# Editing an antibody Fv against a mycobacterial ESAT-6-like protein

A lysine, with a second lysine beside it, projects from the helical surface of the target, an ESAT-6-like protein from Mycobacteriaceae. Such a residue offers both a charged tip and a long hydrocarbon stem. Here an antibody Fv was edited against this protein, and each variant was built on and compared with the current lead, the best design up to that point. The structures were modelled, so every effect on binding is a prediction rather than a measurement.

Target sequence: MSQIRHSFAAIEGQLAEMTGTVAVLTAKREEMDSELTTWTNYWHGDAHEAANQFSRRVTSTLDNVITATNNYIKKANIANEEMRAQEATNAAQWA

Starting Fv: VH: EVQLVESGGGLVQPGGSLRLSCAASGFTISDYNMDWVRQAPGKGLEWVADVNPKDGLTIYNQRFKGRFTLSVDRSKNTLYLQMNSLRAEDTAVYYCARRQGRLRYFDYWGQGTLVTVSS VL: DIQMTQSPSSLSASVGDRVTITCKASQDIIILVAWYQQKPGKAPKLLIYSARRLQTGVPSRFSGSGSGTDFTLTISSLQPEDFATYYCQQGYGPRYTFGQGTKVEIK

Backbone model:
């Protein structure tokens, strides 16, 4: 039981690290929109459309990764909170 | 046109219950995260809860200690907030808001519905 | 949870003045900040997202800046319709919080 309690803190630290990493990725994703808007004002014709299609594929994939990672973090935080509450209940039964 | 219309507010006694509704039009709610935000008279904004309507996964502000339950009816494009064991400090205007999922800002808000908890 | 602290709590300014409102986060939230305007009896309205991005339909006199923990909303030339309360909001998560608000009054 005390080994499990120390593991809660480690899990929470890892989830906080993942949250920070996804936040950085989200900020970089936002920078891509700004740069792509500037860049697309420069190009015309077939090269412009091909670059736009590639850019949309890359940004869509990144958006899916960010969304999936955030959903995982949300689920993991909920599960960890439930396990902490169960541990507190178990400890109280022995008091 | 994106619209969010809250309803179900009113006067309720302490310990009572109330269910708020938020009807969305102009978009499909399962394409977004949806949130409740409240504002006590003369006070600032306080986030209440969110839901992803696709999977029903909900996070609550812990100040409410399980008294509030968020639910979704996707077929009616409607969000609900069930509030139980109401207290005087729950008196507020309750807003429904649409949240951009990646960047996490609230781009559209309803006009709110007033909940008054008083004897 | 992440605390958002706004300064000042209120201010008075004349039409045409440059107005600056600051918001400080209790931890690094990178650029995940939004700013809202709220007029009496109305719902909040989004002005700025991602610290510096102007929402569609918002006048260009509004701008945002900052990253990390310190963020700023600026109104370059205050107009009579800018009388309102302004809120910052962190989007870092998993739970969201708002600053306490800044009331801007026109002299």
């Amino acid at each position: 039981m005390s080994q499990i309690r120390h593991s809660f803190a480690a899990i929470e630290g890892q989830l906080a690290e993942m949250t920070g990493t996804v936040a950085v990725l989200t900020a970089k994703r936002e920078e891509m929109d700004s740069e792509l808007t500037t860049w697309t004002n420069y190009w015309h014709g077939d090269a412009h459309e091909a670059a736009n299609q590639f850019s949309r594929r890359v940004t869509s994939t990144l958006d899916n990764v960010i969304t999936a990672t955030n959903n995982y973090i949300k689920k993991a935080n909920i599960a960890n909170e439930e396990m902490r509450a169960q541990e507190a209940t178990n400890a109280a039964q022995w008091a | 046109e994106v619209q969010l219309v809250e309803s179900g507010g009113g006067l309720v006694q302490p310990g009572g219950s109330l269910r708020l509704s938020c009807a969305a039009s102009g978009f499909t709610i399962s394409d977004y995260n949806m949130d409740w935000v409240r504002q006590a008279p003369g006070k600032g904004l306080e986030w209440v809860a969110d839901v992803n309507p696709k999977d029903g996964l909900t996070i609550y502000n812990q100040r409410f200690k399980g008294r509030f339950t968020l639910s979704v009816d996707r077929s009616k494009n409607t969000l609900y907030l069930q509030m139980n064991s109401l207290r005087a400090e729950d008196t507020a205007v309750y807003y429904c808001a649409r949240r951009q999922g990646r960047l996490r800002y609230f781009d559209y808000w309803g006009q709110g519905t007033l909940v008054t908890v008083s004897s | 949870d992440i605390q958002m602290t706004q300064s000042p709590s209120s201010l008075s300014a004349s039409v045409g003045d440059r107005v600056t409102i600051t918001c400080k986060a209790s931890q690094d939230i990178i650029i995940l900040v939004a700013w809202y305007q709220q007029k009496p009896g109305k719902a909040p309205k989004l002005l700025i997202y991602s610290a510096r991005r102007l929402q569609t339909g918002v006048p260009s006199r509004f701008s945002g800046s900052g990253s990390g923990t310190d963020f700023t909303l600026t109104i370059s030339s205050l107009q009579p319709e800018d009388f309102a309360t302004y809120y910052c909001q962190q989007g870092y998560g998993p739970r969201y919080t708002f600053g306490q608000g800044t009331k801007v009054e026109i002299k």

Binder residues carry H: for the heavy chain or L: for the light chain, and target residues have no prefix. Numbering is sequential along each chain.

## H:D50G + L:R52K

The first variant removed the acidic side chain of H:Asp50 in CDR-H2 and exchanged L:Arg52 in CDR-L2 for lysine. Neither residue had assignable partners, because the starting Fv could not be placed reliably on the target. The pair ranked lower than the start. Its placement was also uncertain, leaving no structural explanation.

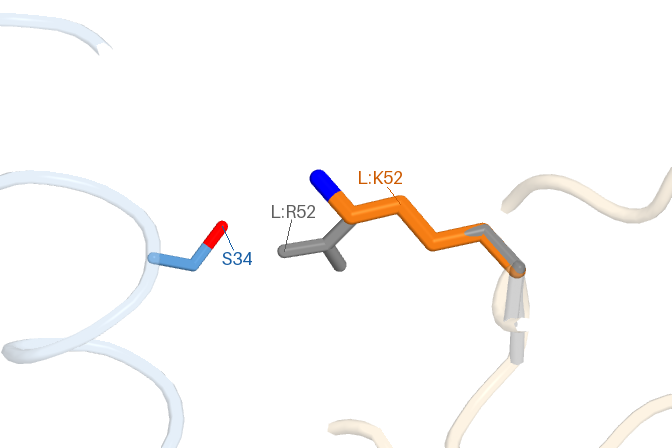
L:R52K is shown with target Ser34, the old binder laid onto the new pose, with the old side chain gray, the new one orange and target residues blue. Each close-up shows one of several predicted models, with close polar atoms joined by dashes; a bond that most other predictions lack is treated as absent in the text.

## H:K54E + H:T58I

In CDR-H2, H:Lys54 was reversed in charge and H:Thr58 became the more hydrophobic isoleucine; their original contacts were unknown. Predicted affinity decreased. No dependable binding mode emerged, and the effects of the two edits could not be separated.

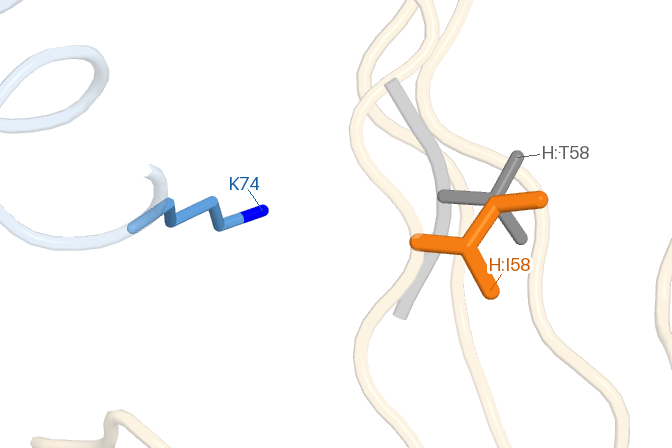
H:T58I is shown with target Lys74.

## L:Y92F

L:Tyr92 in CDR-L3, also without defined partners, lost its hydroxyl while keeping its ring. The result was a predicted loss. The hydroxyl may therefore have been useful, although the model was too uncertain to identify a hydrogen bond.

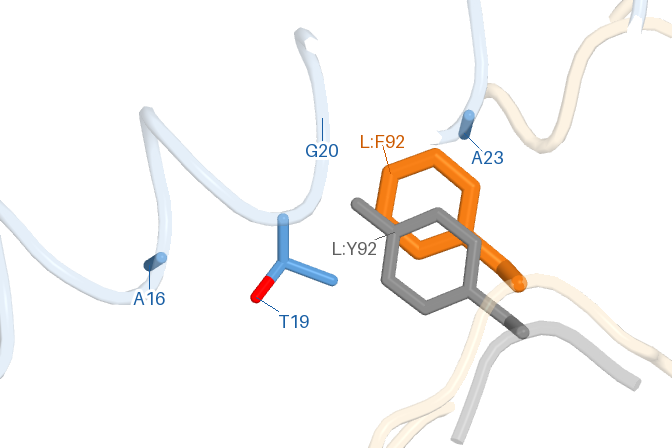
L:Y92F is shown with target Ala16, Thr19, Gly20 and Ala23.

## L:R53H

Histidine replaced L:Arg53, a CDR-L2 residue whose contacts were unresolved. This variant ranked below the current lead. Histidine is shorter than arginine and mostly neutral, so reach or charge may have mattered, but there was no trustworthy pose against which to check this.

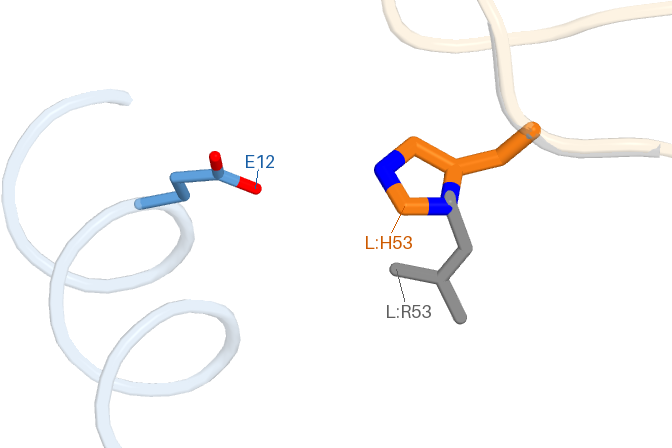
L:R53H is shown with target Glu12, the old binder laid onto the new pose.

## H:R104Q + L:Y92S

H:Arg104 in CDR-H3 became a neutral glutamine, and L:Tyr92 was reduced to serine. Neither had an established position against the target. Together the edits lowered predicted affinity. The complex remained poorly defined, and this comparison alone could not assign the loss to either edit.

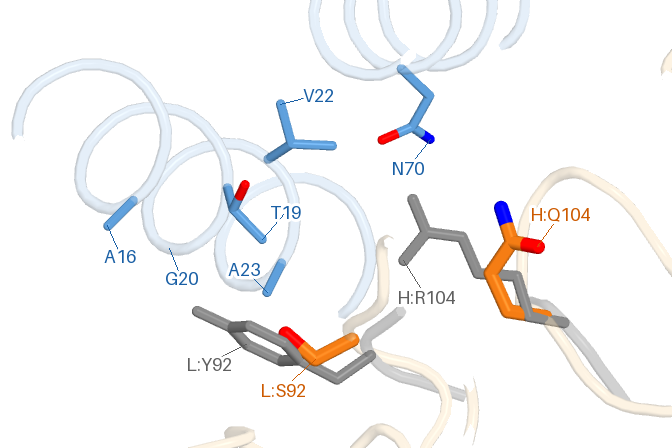
L:Y92S and H:R104Q are shown with target Ala16, Thr19, Gly20, Val22, Ala23 and Asn70.

## H:L57I

H:Leu57 in CDR-H2, with no assigned contacts, was exchanged for its isomer isoleucine. The variant ranked lower. Moving the branch closer to the backbone changes shape far more than hydrophobicity, which suggested a sensitivity to shape, though the unsettled model could not confirm it.

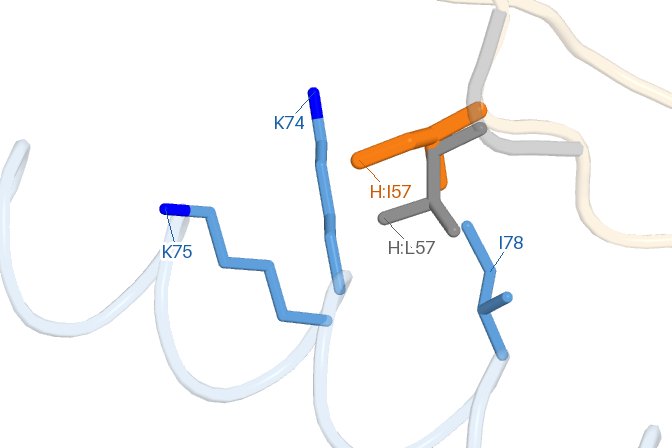
H:L57I is shown with target Lys74, Lys75 and Ile78, the old binder laid onto the new pose.

## H:L57G + H:T58D

The same leucine was cut back to glycine while its neighbour H:Thr58 became aspartate, the partners of both still being unknown. A predicted loss followed, and the starting Fv remained the current lead. Reduced hydrophobic surface, a looser loop or the new charge could each have contributed; no reliable structure distinguished them.

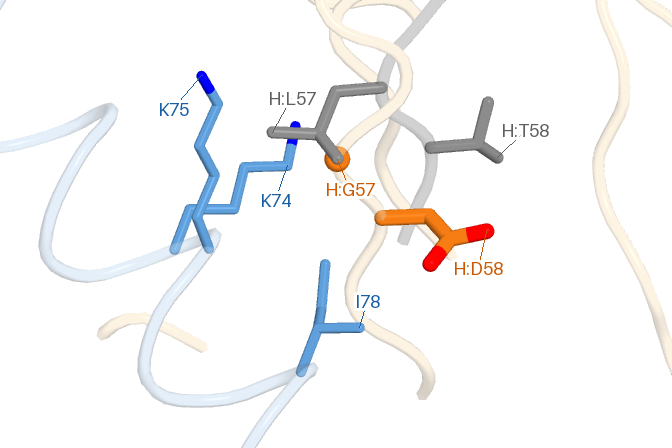
H:L57G and H:T58D are shown with target Lys74, Lys75 and Ile78.

## H:R104Q

H:Arg104, whose surroundings in the complex were undefined, was next changed to glutamine alone. Predicted affinity increased, and the variant became the current lead.

The Fv now adopted a defined pose in which H:Gln104 just grazed target Asn70. So marginal a contact hardly explained the gain, and removing a bulky positive charge from CDR-H3 may have mattered more. The result also implied that L:Y92S had been the costly member of the earlier pair.

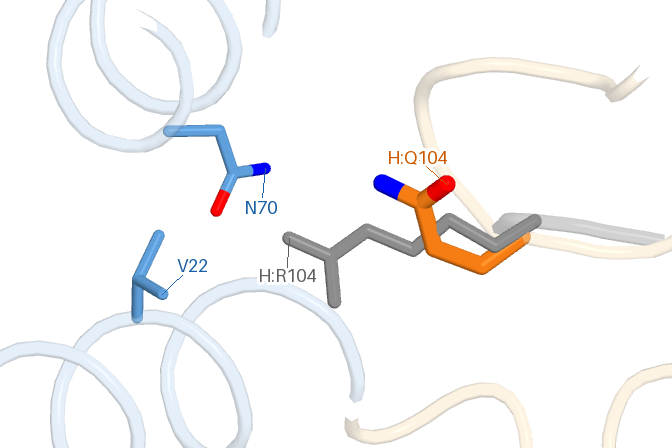
H:R104Q is shown with target Val22 and Asn70.

## H:D55E + L:P94L

H:Asp55 in CDR-H2, which only brushed target Asn71 and Lys75, was lengthened to glutamate. L:Pro94 in CDR-L3, in glancing contact with Asn77, became leucine. The predicted gain was large, and both edits were carried forward.

H:Glu55 formed a salt bridge with Lys75, and L:Leu94 rested against Ile73 and Asn77. Nearby, H:Asn52 gained a hydrogen bond to Asn71 and H:Leu57 settled against Asn71 and Lys74, although L:Tyr92 lost its packing and hydrogen bond at Gly20. Both longer side chains plausibly closed gaps that their predecessors had left, but neither edit was tested alone.

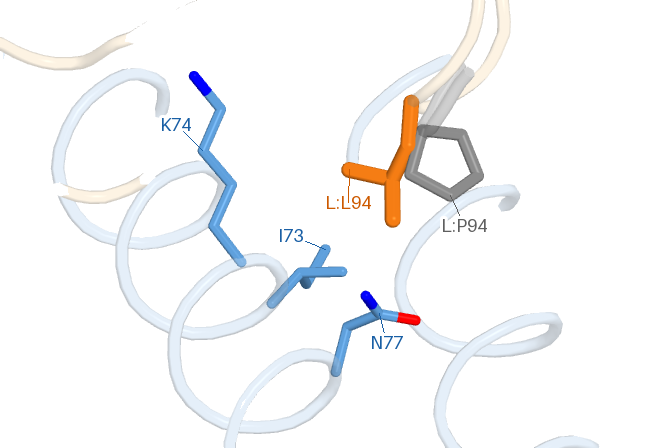
L:P94L is shown with target Ile73, Lys74 and Asn77.

## H:I59V + L:R53S

H:Ile59 in CDR-H2, which lay against target Lys74 and Asn77, was shortened to valine. Serine replaced L:Arg53, which had hydrogen-bonded to the Glu30 backbone and both packed and paired its charge with Asp33. The variant ranked lower and was set aside.

H:Val59 kept Lys74 but no longer reached Asn77, L:Ser53 had no persistent partner, and H:Leu57 lost Ile78. New contacts elsewhere, including a salt bridge from H:Arg102 to Asp33, apparently did not compensate. Together with L:R53H, this suggested that the acidic patch suited a long cationic side chain, although the valine may have shared the cost.

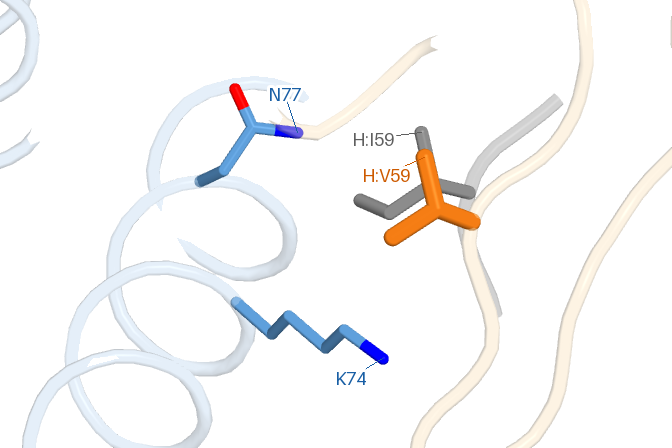
H:I59V is shown with target Lys74 and Asn77.

## H:N52R + H:L57N

Arginine replaced H:Asn52, the hydrogen-bond partner of target Asn71. Asparagine replaced H:Leu57, which had lain across Asn71, Lys74, Lys75 and Ile78. Predicted affinity fell sharply, and the Fv could no longer be placed with confidence. A bulky cation near the two lysines and the loss of nonpolar cover over their stems were both plausible causes.

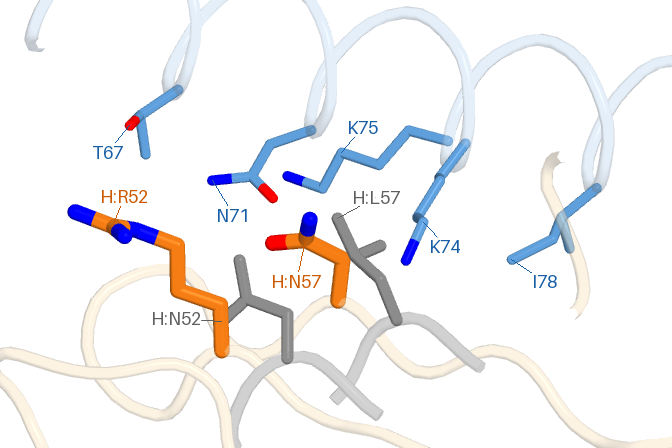
H:L57N and H:N52R are shown with target Thr67, Asn71, Lys74, Lys75 and Ile78.

## H:E55F

H:Glu55, salt-bridged to target Lys75, became phenylalanine. This variant ranked far below the current lead and had no well-defined binding mode. An uncharged ring cannot form the ion pair and may also have been too bulky, so the single edit argued for keeping a carboxylate here.

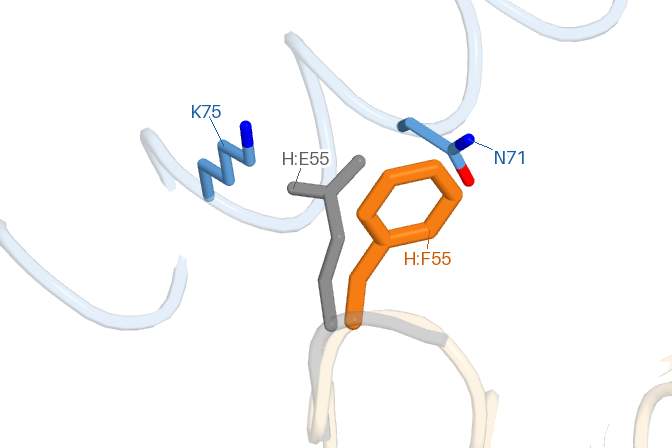
H:E55F is shown with target Asn71 and Lys75.

## H:L57F

Phenylalanine was then placed at H:Leu57, the residue spanning target Asn71, Lys74, Lys75 and Ile78. The edit gave a predicted gain and entered the current lead.

The ring packed against Asn71, Lys74 and Lys75, but not Ile78. H:Glu55 gained packing with Asn71, the H:Arg102 backbone bonded to Asn70, and L:Tyr92 returned to Gly20. In exchange, H:Asp50 lost a salt bridge to Lys74, H:Ile59 lost Asn77 and L:Leu94 lost Ile73. A broad, flat face probably suited the lysine stems, consistent with the poorer showing of isoleucine and of the glycine and asparagine variants, though the wider adjustments may have contributed.

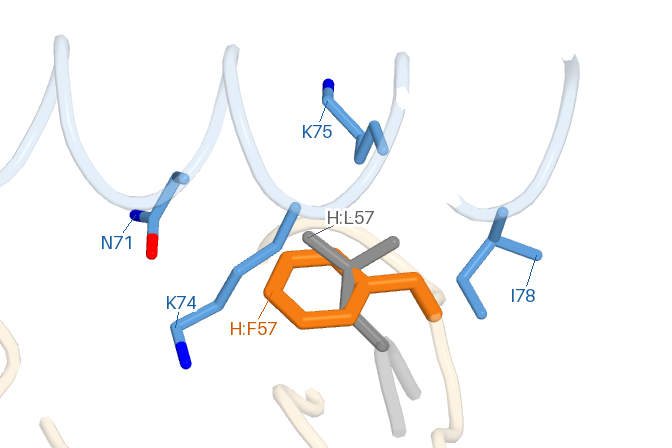
H:L57F is shown with target Asn71, Lys74, Lys75 and Ile78.

## H:R99L + H:G101N

In CDR-H3, leucine replaced H:Arg99, whose positive charge lay close to target Lys74. Asparagine replaced H:Gly101, which had bonded through its backbone to Asn70. The pair ranked higher and was retained.

H:Leu99 made only light contact with Lys74, while H:Asn101 preserved the backbone bond. H:Gln104 gained a hydrogen bond to Lys74, whereas the H:Arg102 backbone lost one to Thr67, and L:Leu32 and L:Ser50 ceased packing with Thr26 and Glu30, respectively. Relief of repulsion around Lys74 was a likely explanation, but no variant isolated it.

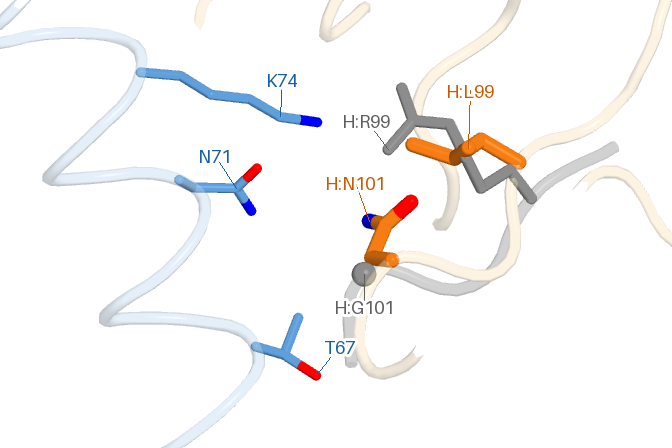
H:G101N and H:R99L are shown with target Thr67, Asn71 and Lys74.

## H:F57R + L:Y96F

H:Phe57, which covered target Asn71, Lys74 and Lys75, became arginine. L:Tyr96 in CDR-L3, hydrogen-bonded to Lys74, became phenylalanine. The predicted loss was large, and the current lead was kept. No reliable pose remained, perhaps because the pair brought a positive charge to the lysines while removing a hydroxyl partner from Lys74.

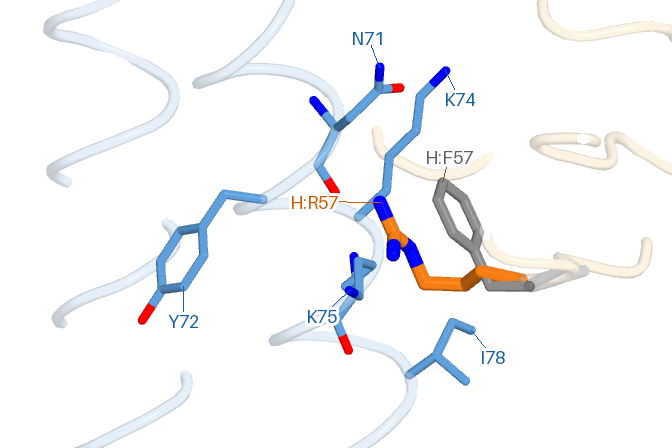
H:F57R is shown with target Asn71, Tyr72, Lys74, Lys75 and Ile78, the variant laid onto the earlier design's pose.

## The edits taken together

The best design carried H:D55E + H:L57F + H:R99L + H:G101N + H:R104Q + L:P94L. It ranked far higher than the start and had a confidently modelled interface.

Final Fv: VH: EVQLVESGGGLVQPGGSLRLSCAASGFTISDYNMDWVRQAPGKGLEWVADVNPKEGFTIYNQRFKGRFTLSVDRSKNTLYLQMNSLRAEDTAVYYCARLQNRLQYFDYWGQGTLVTVSS VL: DIQMTQSPSSLSASVGDRVTITCKASQDIIILVAWYQQKPGKAPKLLIYSARRLQTGVPSRFSGSGSGTDFTLTISSLQPEDFATYYCQQGYGLRYTFGQGTKVEIK

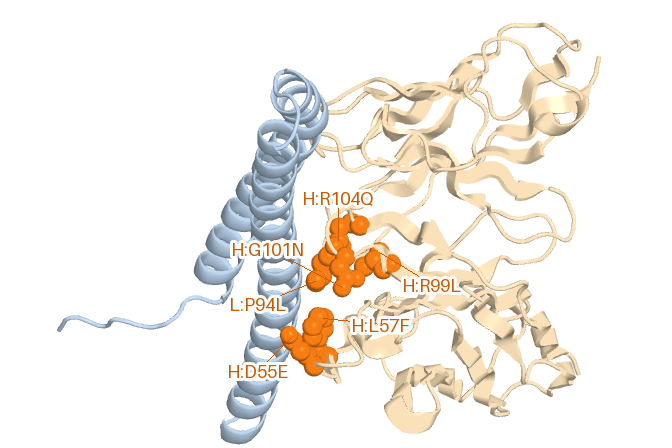
The whole final complex is shown with the target pale blue, the binder pale orange and the side chains that differ from the start as orange spheres.

The predictions favored a binder that met both the tips and the stems of target Lys74 and Lys75. The tips took a long acidic side chain, H:Glu55, at Lys75 and neutral hydrogen-bond partners, H:Gln104 and L:Tyr96, at Lys74. The stems and adjoining helix suited the nonpolar bulk of H:Phe57, H:Ile59 and L:Leu94, while the backbone of H:Asn101 and H:Arg102 held Asn70.

Positive charge was favored opposite acids: H:Arg102 paired with Glu30 and Asp63 despite nearby Arg29, L:Arg53 with Glu30 and Asp33, and L:Arg95 with Glu81. The small residues from Thr19 to Ala27 accommodated L:Ile30, L:Ile31, L:Leu32 and L:Tyr92, the last also bonding to the Gly20 backbone. Among these positions, only L:Arg53 and L:Tyr92 were probed by edits.

Overall, the predictions favored keeping the tyrosine hydroxyls and the full reach of the side chains at L:53 and H:59, while avoiding an aromatic ring at H:55, small or polar residues at H:57, and arginines near the target's paired lysines.